User: What is the starting design, and how does it sit on its target?
The target is a ParE-like toxin domain-containing protein from Caudoviricetes: MKKVKVDNTQLRIHFKAQTKVLDKAIRIVKDYNNGSVRARRLGCGLFSVIDVSHNERIVIKNKTLNLMTHEQYNKFVERR
The binder is a nanobody: QVQLQESGGGLVQAGGSLRLSCAASRSIDSFLLINWYRQPPGMQRELVATIFREGYTSYADSVKGRFTISRDRARNTVYLQMNSLKPEDTGVYYCNADEGYNDDDDGGEYWGQGTQVTVSS

A model of the two together, with the target as the first chain:
Amino acid sequence: MKKVKVDNTQLRIHFKAQTKVLDKAIRIVKDYNNGSVRARRLGCGLFSVIDVSHNERIVIKNKTLNLMTHEQYNKFVERR
Amino acid sequence: QVQLQESGGGLVQAGGSLRLSCAASRSIDSFLLINWYRQPPGMQRELVATIFREGYTSYADSVKGRFTISRDRARNTVYLQMNSLKPEDTGVYYCNADEGYNDDDDGGEYWGQGTQVTVSS
Repeated sequence: MKKVKVDNTQLRIHFKAQTKVLDKAIRIVKDYNNGSVRARRLGCGLFSVIDVSHNERIVIKNKTLNLMTHEQYNKFVERR
Repeated sequence: QVQLQESGGGLVQAGGSLRLSCAASRSIDSFLLINWYRQPPGMQRELVATIFREGYTSYADSVKGRFTISRDRARNTVYLQMNSLKPEDTGVYYCNADEGYNDDDDGGEYWGQGTQVTVSS
């Protein structure tokens, strides 16, 4: 797992993402920080999610952003 | 293997300016991001500035408005322009390049040897 700081926000990267996915994730974090992108709430309000692409998600929990594959996200949701 | 070489450090009077360079042995676009860190005397290394592959930049609050990170892709070089220098900016400045993730745990991160910056009052 890799940690990357974007302004005052930490992004945790849970898999070896392709270059385009990483670049898009950084843009989304920047836009989330400035309010241009909104996350949807899930899990009875326990976390929020932003779609990156068909196969990747950013999960927001406890103010930490987590880049996950769709499979990792499904496992995360199923444990709740 | 990645080589990062910092240069441009030295002794400068308070209020002065200095430009650091970080030359990479590989295309700088092969990294997700490139950082400048600094280590003040007797303190832990701290993040100063970041430039992302897509051009976005971010800064520590202590240097905002005084420092500018930039790059020259043709020369595979990242710069840190330091203006209005203060004695508290004294330290060893390190270039750091990060691929964003590596299968072998915390790999994919590379460090230069550092360049000394000393700001006298």

Expert: All structures and outcomes here are computed predictions, with no binding measured. Numbering is sequential along each chain. The binder's L32 and L33 in CDR1 and F52 in CDR2 cover target V4, V6, L22 and I26. Binder R53 and E54 form salt bridges with target D23 and R27, while Y56 and S58 meet target D7. In CDR3, D98 pairs with target K2, and Y101 lies against target M1 and I13 through K16.

User: Binder L32 touches target L22, G100 grazes target K2 and I13, and Y101 sits as described. Is predicted binding worse or better with L32F+G100F+Y101F?

Expert: Better, so this becomes the running best. F32 reaches target L22 and I26, F100 covers K2, V4, I13 and L22, and F101 meets K2, I13, K16 and L22. Binder D98 loses its salt bridge, but Y59 and K64 engage target D7, and N102 bonds to target K16. The rings probably bury more hydrophobic surface, though no single edit can be credited.

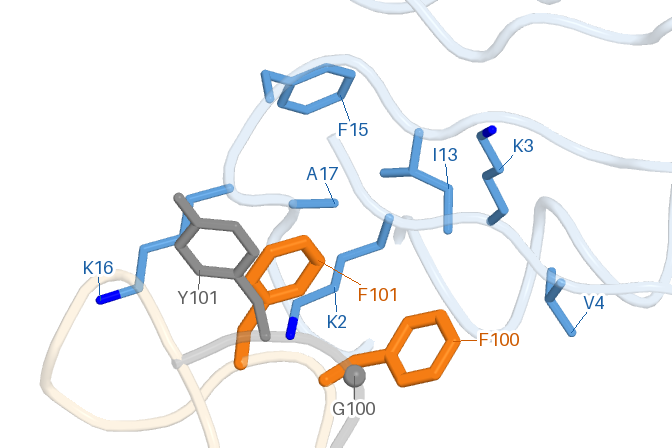
G100F and Y101F near target K2, V4, I13 and K16, with old side chains gray, new ones orange and target residues blue. Here and below, any dashes link polar atoms that lie close in one sampled model; only those that persist from model to model count as bonds in the text.

User: F32 and F101 share target L22, and S58 hydrogen-bonds to target D7's backbone. Is modelled binding preserved, improved or reduced following F32Y+S58K+F101Y?

Expert: Greatly reduced, with no reliable pose. Hydroxyls may suit the hydrophobic patch poorly, or lysine may not fit the serine's place.

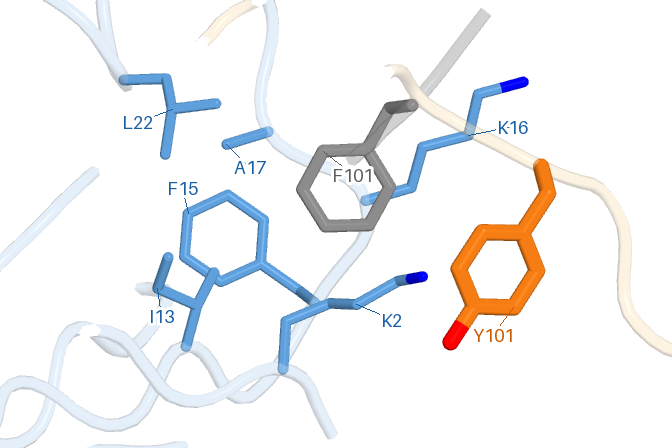
F101Y laid onto the earlier pose near target I13, K16 and L22.

User: Evaluate the predicted effect of F32L+L33Q. F32 contacts target L22 and I26, and L33 contacts target V4.

Expert: Predicted affinity falls sharply. L32 no longer reaches I26, Q33 only brushes V4, and binder E54 and Y59 lose polar contacts. Thinner hydrophobic cover is the likely cause.

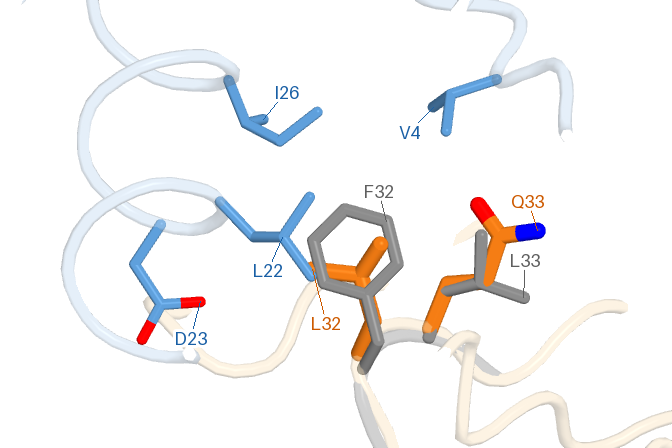
F32L and L33Q beside target V4, L22 and I26.

User: D105 skims target K16, and G107 skims target K2. Does D105L+G107D make computed binding worse or better?

Expert: Much worse. L105 grazes K2, D107 makes no lasting contact, and binder D98 regains its bridge to K2. These contacts don't explain the drop; the loop may need glycine's flexibility at 107.

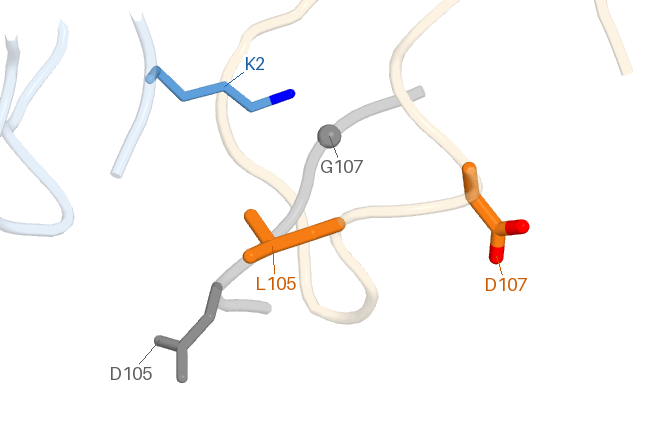
D105L and G107D near target K2.

User: Y56 rests on target I26 and K30, and S58 on target V6 and D7. Does Y56S+S58D preserve, improve or reduce predicted binding?

Expert: It reduces it greatly, leaving the binder without a dependable placement. Serine gives up the ring's surface, and aspartate may repel target D7.

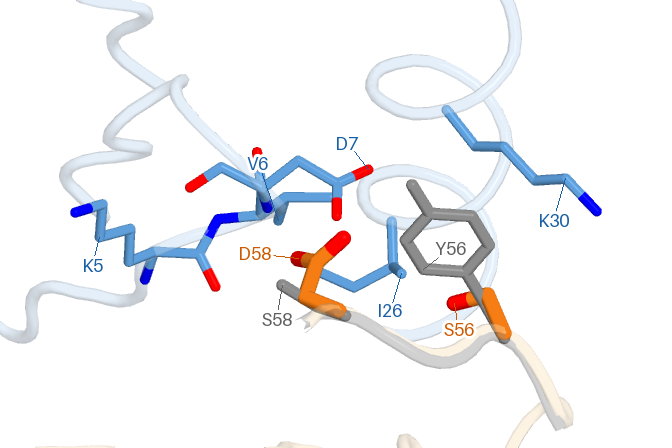
Y56S and S58D laid onto the earlier pose near target D7, I26 and K30.

User: F52 covers target V4, V6 and I26, while D104 is just within reach of target K16. How does F52W+D104E affect expected affinity?

Expert: It drops steeply. Both new residues keep the same partners, but binder E54 and K64 lose their salt bridges. The larger ring may nudge CDR2 out of place, though neither edit is isolated.

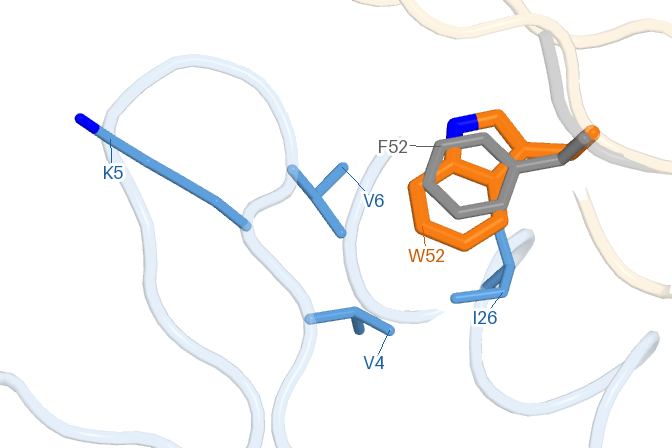
F52W against target V4, V6 and I26.

User: F32 and L33 cover target L22, I26 and V4, and Y59's backbone bonds to target D7. Is predicted binding worse or better with F32W+L33Q+Y59K?

Expert: Far worse, and no trustworthy pose emerges. L33Q again puts a polar group by V4, and tryptophan may crowd the helix.

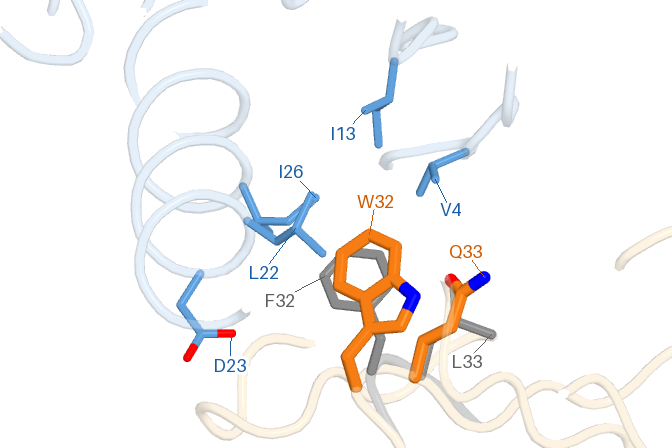
F32W and L33Q near target V4, L22 and I26.

User: R53 pairs with target D23, F100 covers target K2, V4, I13 and L22, and D106 grazes K2. Is modelled binding preserved, improved or reduced after R53F+F100L+D106N?

Expert: Heavily reduced, with the pose uncertain. Phenylalanine cannot form the salt bridge, and leucine probably fills less space at 100.

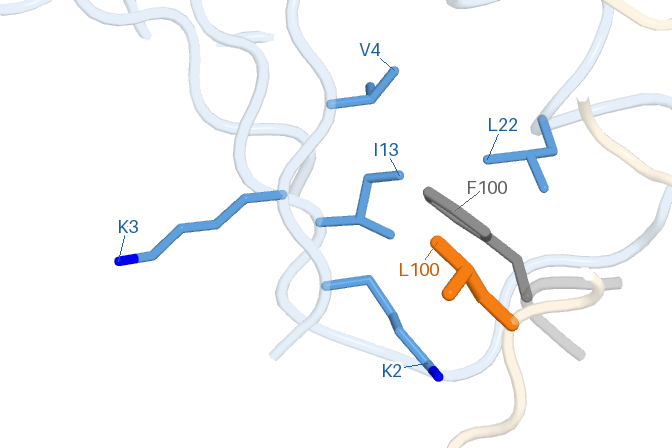
F100L laid onto the earlier pose near target K2, V4, I13 and L22.

User: Evaluate F52V+F100W+D104E. Both rings touch target V4, and D104 brushes target K16.

Expert: Predicted affinity decreases greatly, and the model finds no convincing arrangement. Valine may be too small and tryptophan too bulky; D104E could also contribute.

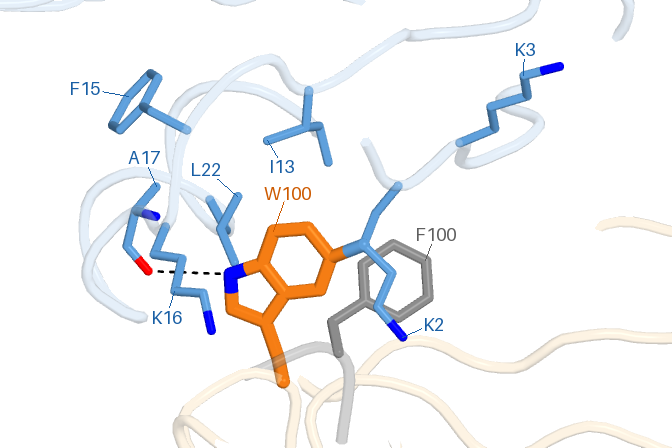
F100W near target K2, I13 and L22.

User: L33 and F100 meet target V4, and R53 bridges to target D23. Is computed binding worse or better with L33M+R53T+F100E?

Expert: Much worse, without a settled pose. Glutamate brings charge to a hydrophobic site and threonine removes the bridge, plausibly masking any effect of methionine.

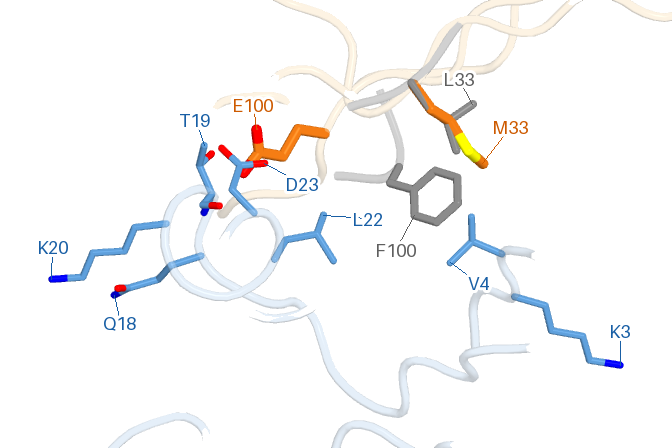
F100E and L33M laid onto the earlier pose near target V4, L22 and D23.

User: Y56 touches target I26 and K30, S58 bonds to target D7, and D105 skims target K16. Does Y56D+S58D+D105L preserve, improve or reduce expected binding?

Expert: It reduces it severely, and no clear pose results. Target K30 might attract an aspartate, but losing the ring and adding acid near D7 probably cost more.

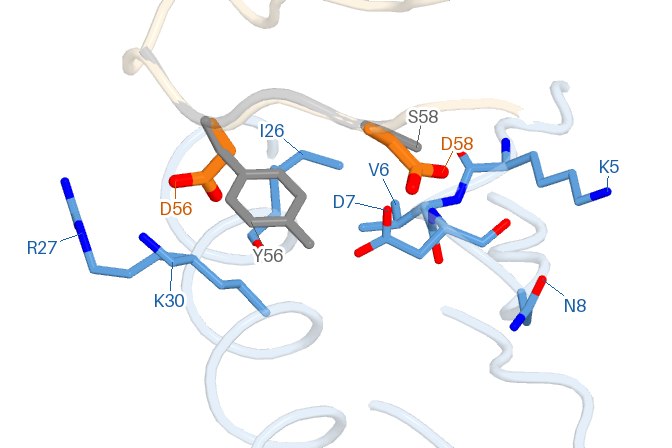
Y56D and S58D laid onto the earlier pose near target D7, I26 and K30.

User: What does F52L+D104R do to predicted affinity? F52 spans target V4, V6 and I26, and D104 grazes target K16.

Expert: It lowers it sharply, with no reliable placement. Leucine may underfill the site, and arginine may be repelled by this lysine-rich surface.

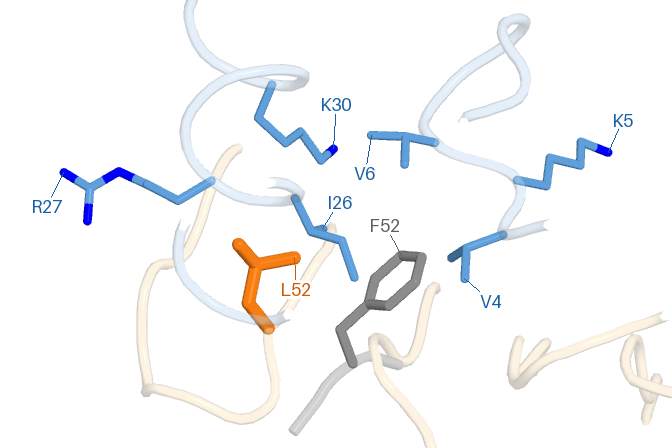
F52L near target V4, V6 and I26.

User: T57 lightly touches target D7, and F100 covers target K2, V4, I13 and L22. Is predicted binding worse or better with T57H+F100Y?

Expert: Neither; it is about unchanged, and the running best stays. H57 remains marginal. Y100 trades target L22 for K3, hydrogen-bonding to its backbone, while binder Y59 and K64 let go of D7. Gains and losses may cancel, and a similarly sized ring seems tolerated at 100.

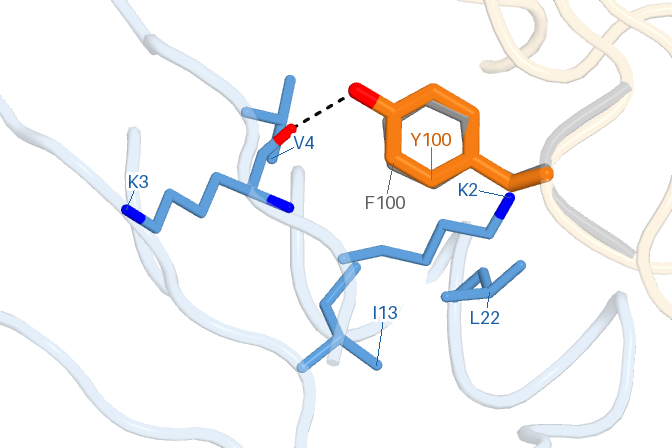
F100Y beside target K2, K3, V4 and I13.

User: E54 bridges to target R27 but also lies against target D23, and D105 brushes target K16. Is modelled binding preserved, improved or reduced following E54G+D105G?

Expert: Improved, and both edits join the running best. G54 has no steady contact, and G105 still brushes K16. Removing repulsion from D23 may outweigh the lost bridge, or the glycines may relax their loops.

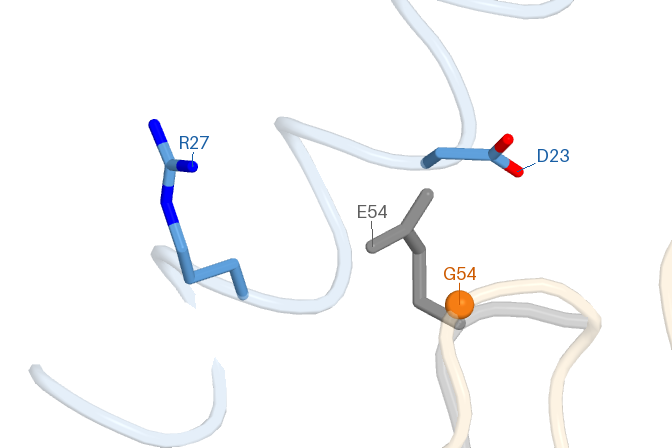
E54G near target D23 and R27.

User: Y56 now lies along target I26, R27 and K30, and D106 skims target K2. Evaluate Y56R+D106S.

Expert: Predicted affinity decreases steeply, leaving no credible pose. Arginine would replace a packing ring with positive charge beside R27 and K30, a likely mismatch.

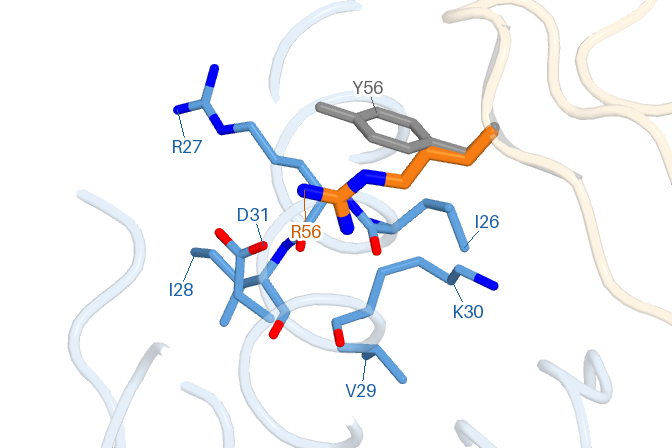
Y56R laid onto the earlier pose near target I26, R27 and K30.

User: F32 and F101 both touch target L22, and R53 pairs with target D23. Is computed binding worse or better with F32L+R53Y+F101Y?

Expert: Far worse, with an uncertain placement. Two earlier edits are undone and the salt bridge becomes impossible, so several losses may add up.

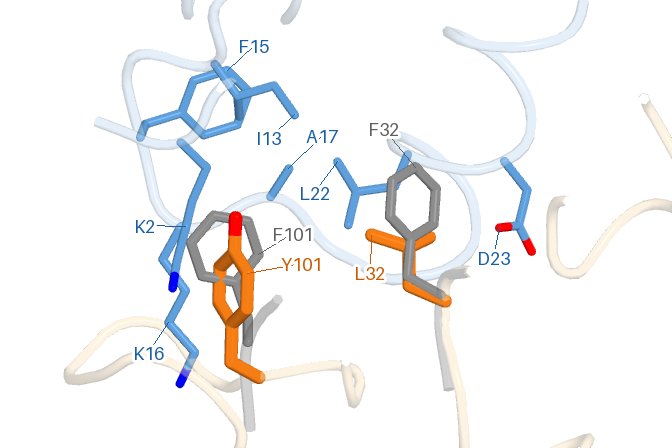
F101Y and F32L laid onto the earlier pose near target I13, K16 and L22.

User: F32 and Y56 share target I26, and Y59's backbone bonds to target D7. Does F32G+Y56D+Y59E preserve, improve or reduce predicted binding?

Expert: It reduces it greatly, and no dependable pose remains. Removing both rings probably strips much of the packing from the target helix.

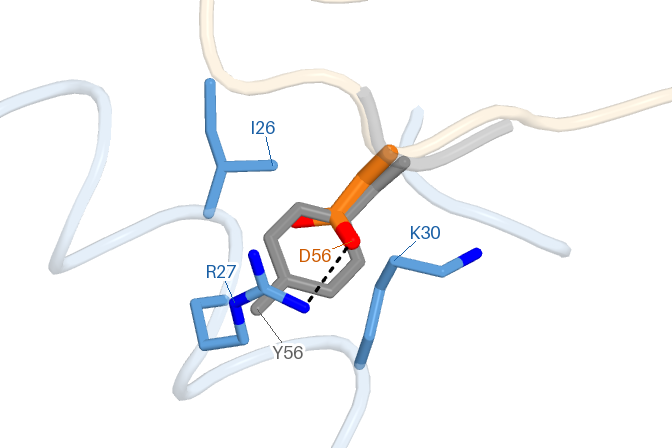
Y56D near target I26, R27 and K30.

User: F52 and Y56 also share target I26, with Y59 at target D7. How does F52L+Y56F+Y59F affect expected affinity?

Expert: It falls heavily, again without a clear pose. F52L appears in another large drop, making it a suspect, but the missing hydroxyls could matter too.

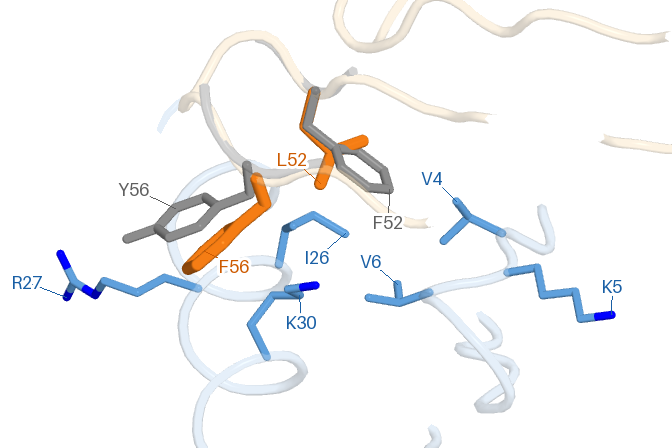
F52L and Y56F laid onto the earlier pose near target V4, V6, I26 and K30.

User: F32 touches target L22 and I26, and L33 touches target V4. Is predicted binding worse or better with F32L+L33F?

Expert: Worse. L32 loses I26, while F33 keeps V4. Binder F100 gains target K3, but Y56, S58 and Y59 lose contacts with target I26, V6 and D7, respectively. A ring at 33 apparently cannot substitute for one at 32.

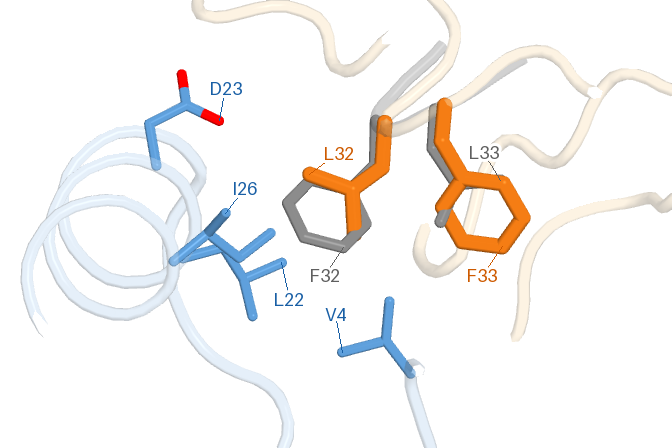
F32L and L33F beside target V4, L22 and I26.

User: Which design is best overall?

Expert: The one carrying L32F+E54G+G100F+Y101F+D105G, predicted to bind far better than the start, with a confidently modelled interface.
Its sequence is: QVQLQESGGGLVQAGGSLRLSCAASRSIDSFFLINWYRQPPGMQRELVATIFRGGYTSYADSVKGRFTISRDRARNTVYLQMNSLKPEDTGVYYCNADEFFNDDGDGGEYWGQGTQVTVSS

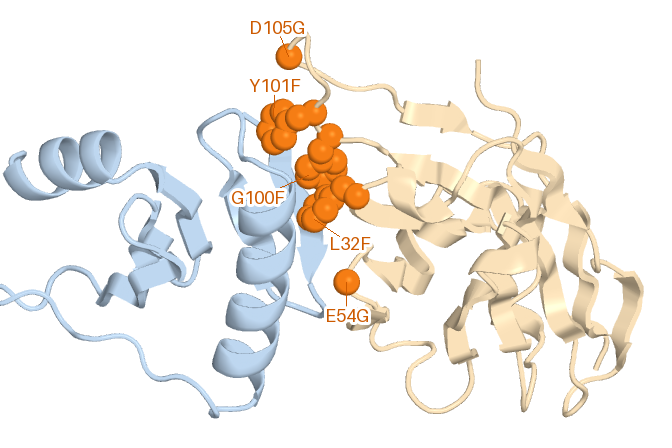
The final complex, with the target pale blue, the binder pale orange and the changed side chains as orange spheres.

User: What does this target want from a binder?

Expert: The predictions favor hydrophobic cover over target V4, V6, I13, L22 and I26, supplied by phenylalanines at binder positions 32, 52, 100 and 101 and leucine at 33. Tyrosine also appears acceptable at 100. Around that core, they favor binder R53 opposite target D23, Y56 along target I26, R27 and K30, a small S58 by target D7, and glycines at 54 and 105. Binder backbone bonds to target K2, D7, K16 and K30 line the rim.

They disfavor shrinking the core rings or enlarging them to tryptophan, polar or charged groups at the hydrophobic patch, and like charges near target D7, D23, R27 or K30. Because every variant combines edits, each single-position preference remains an inference.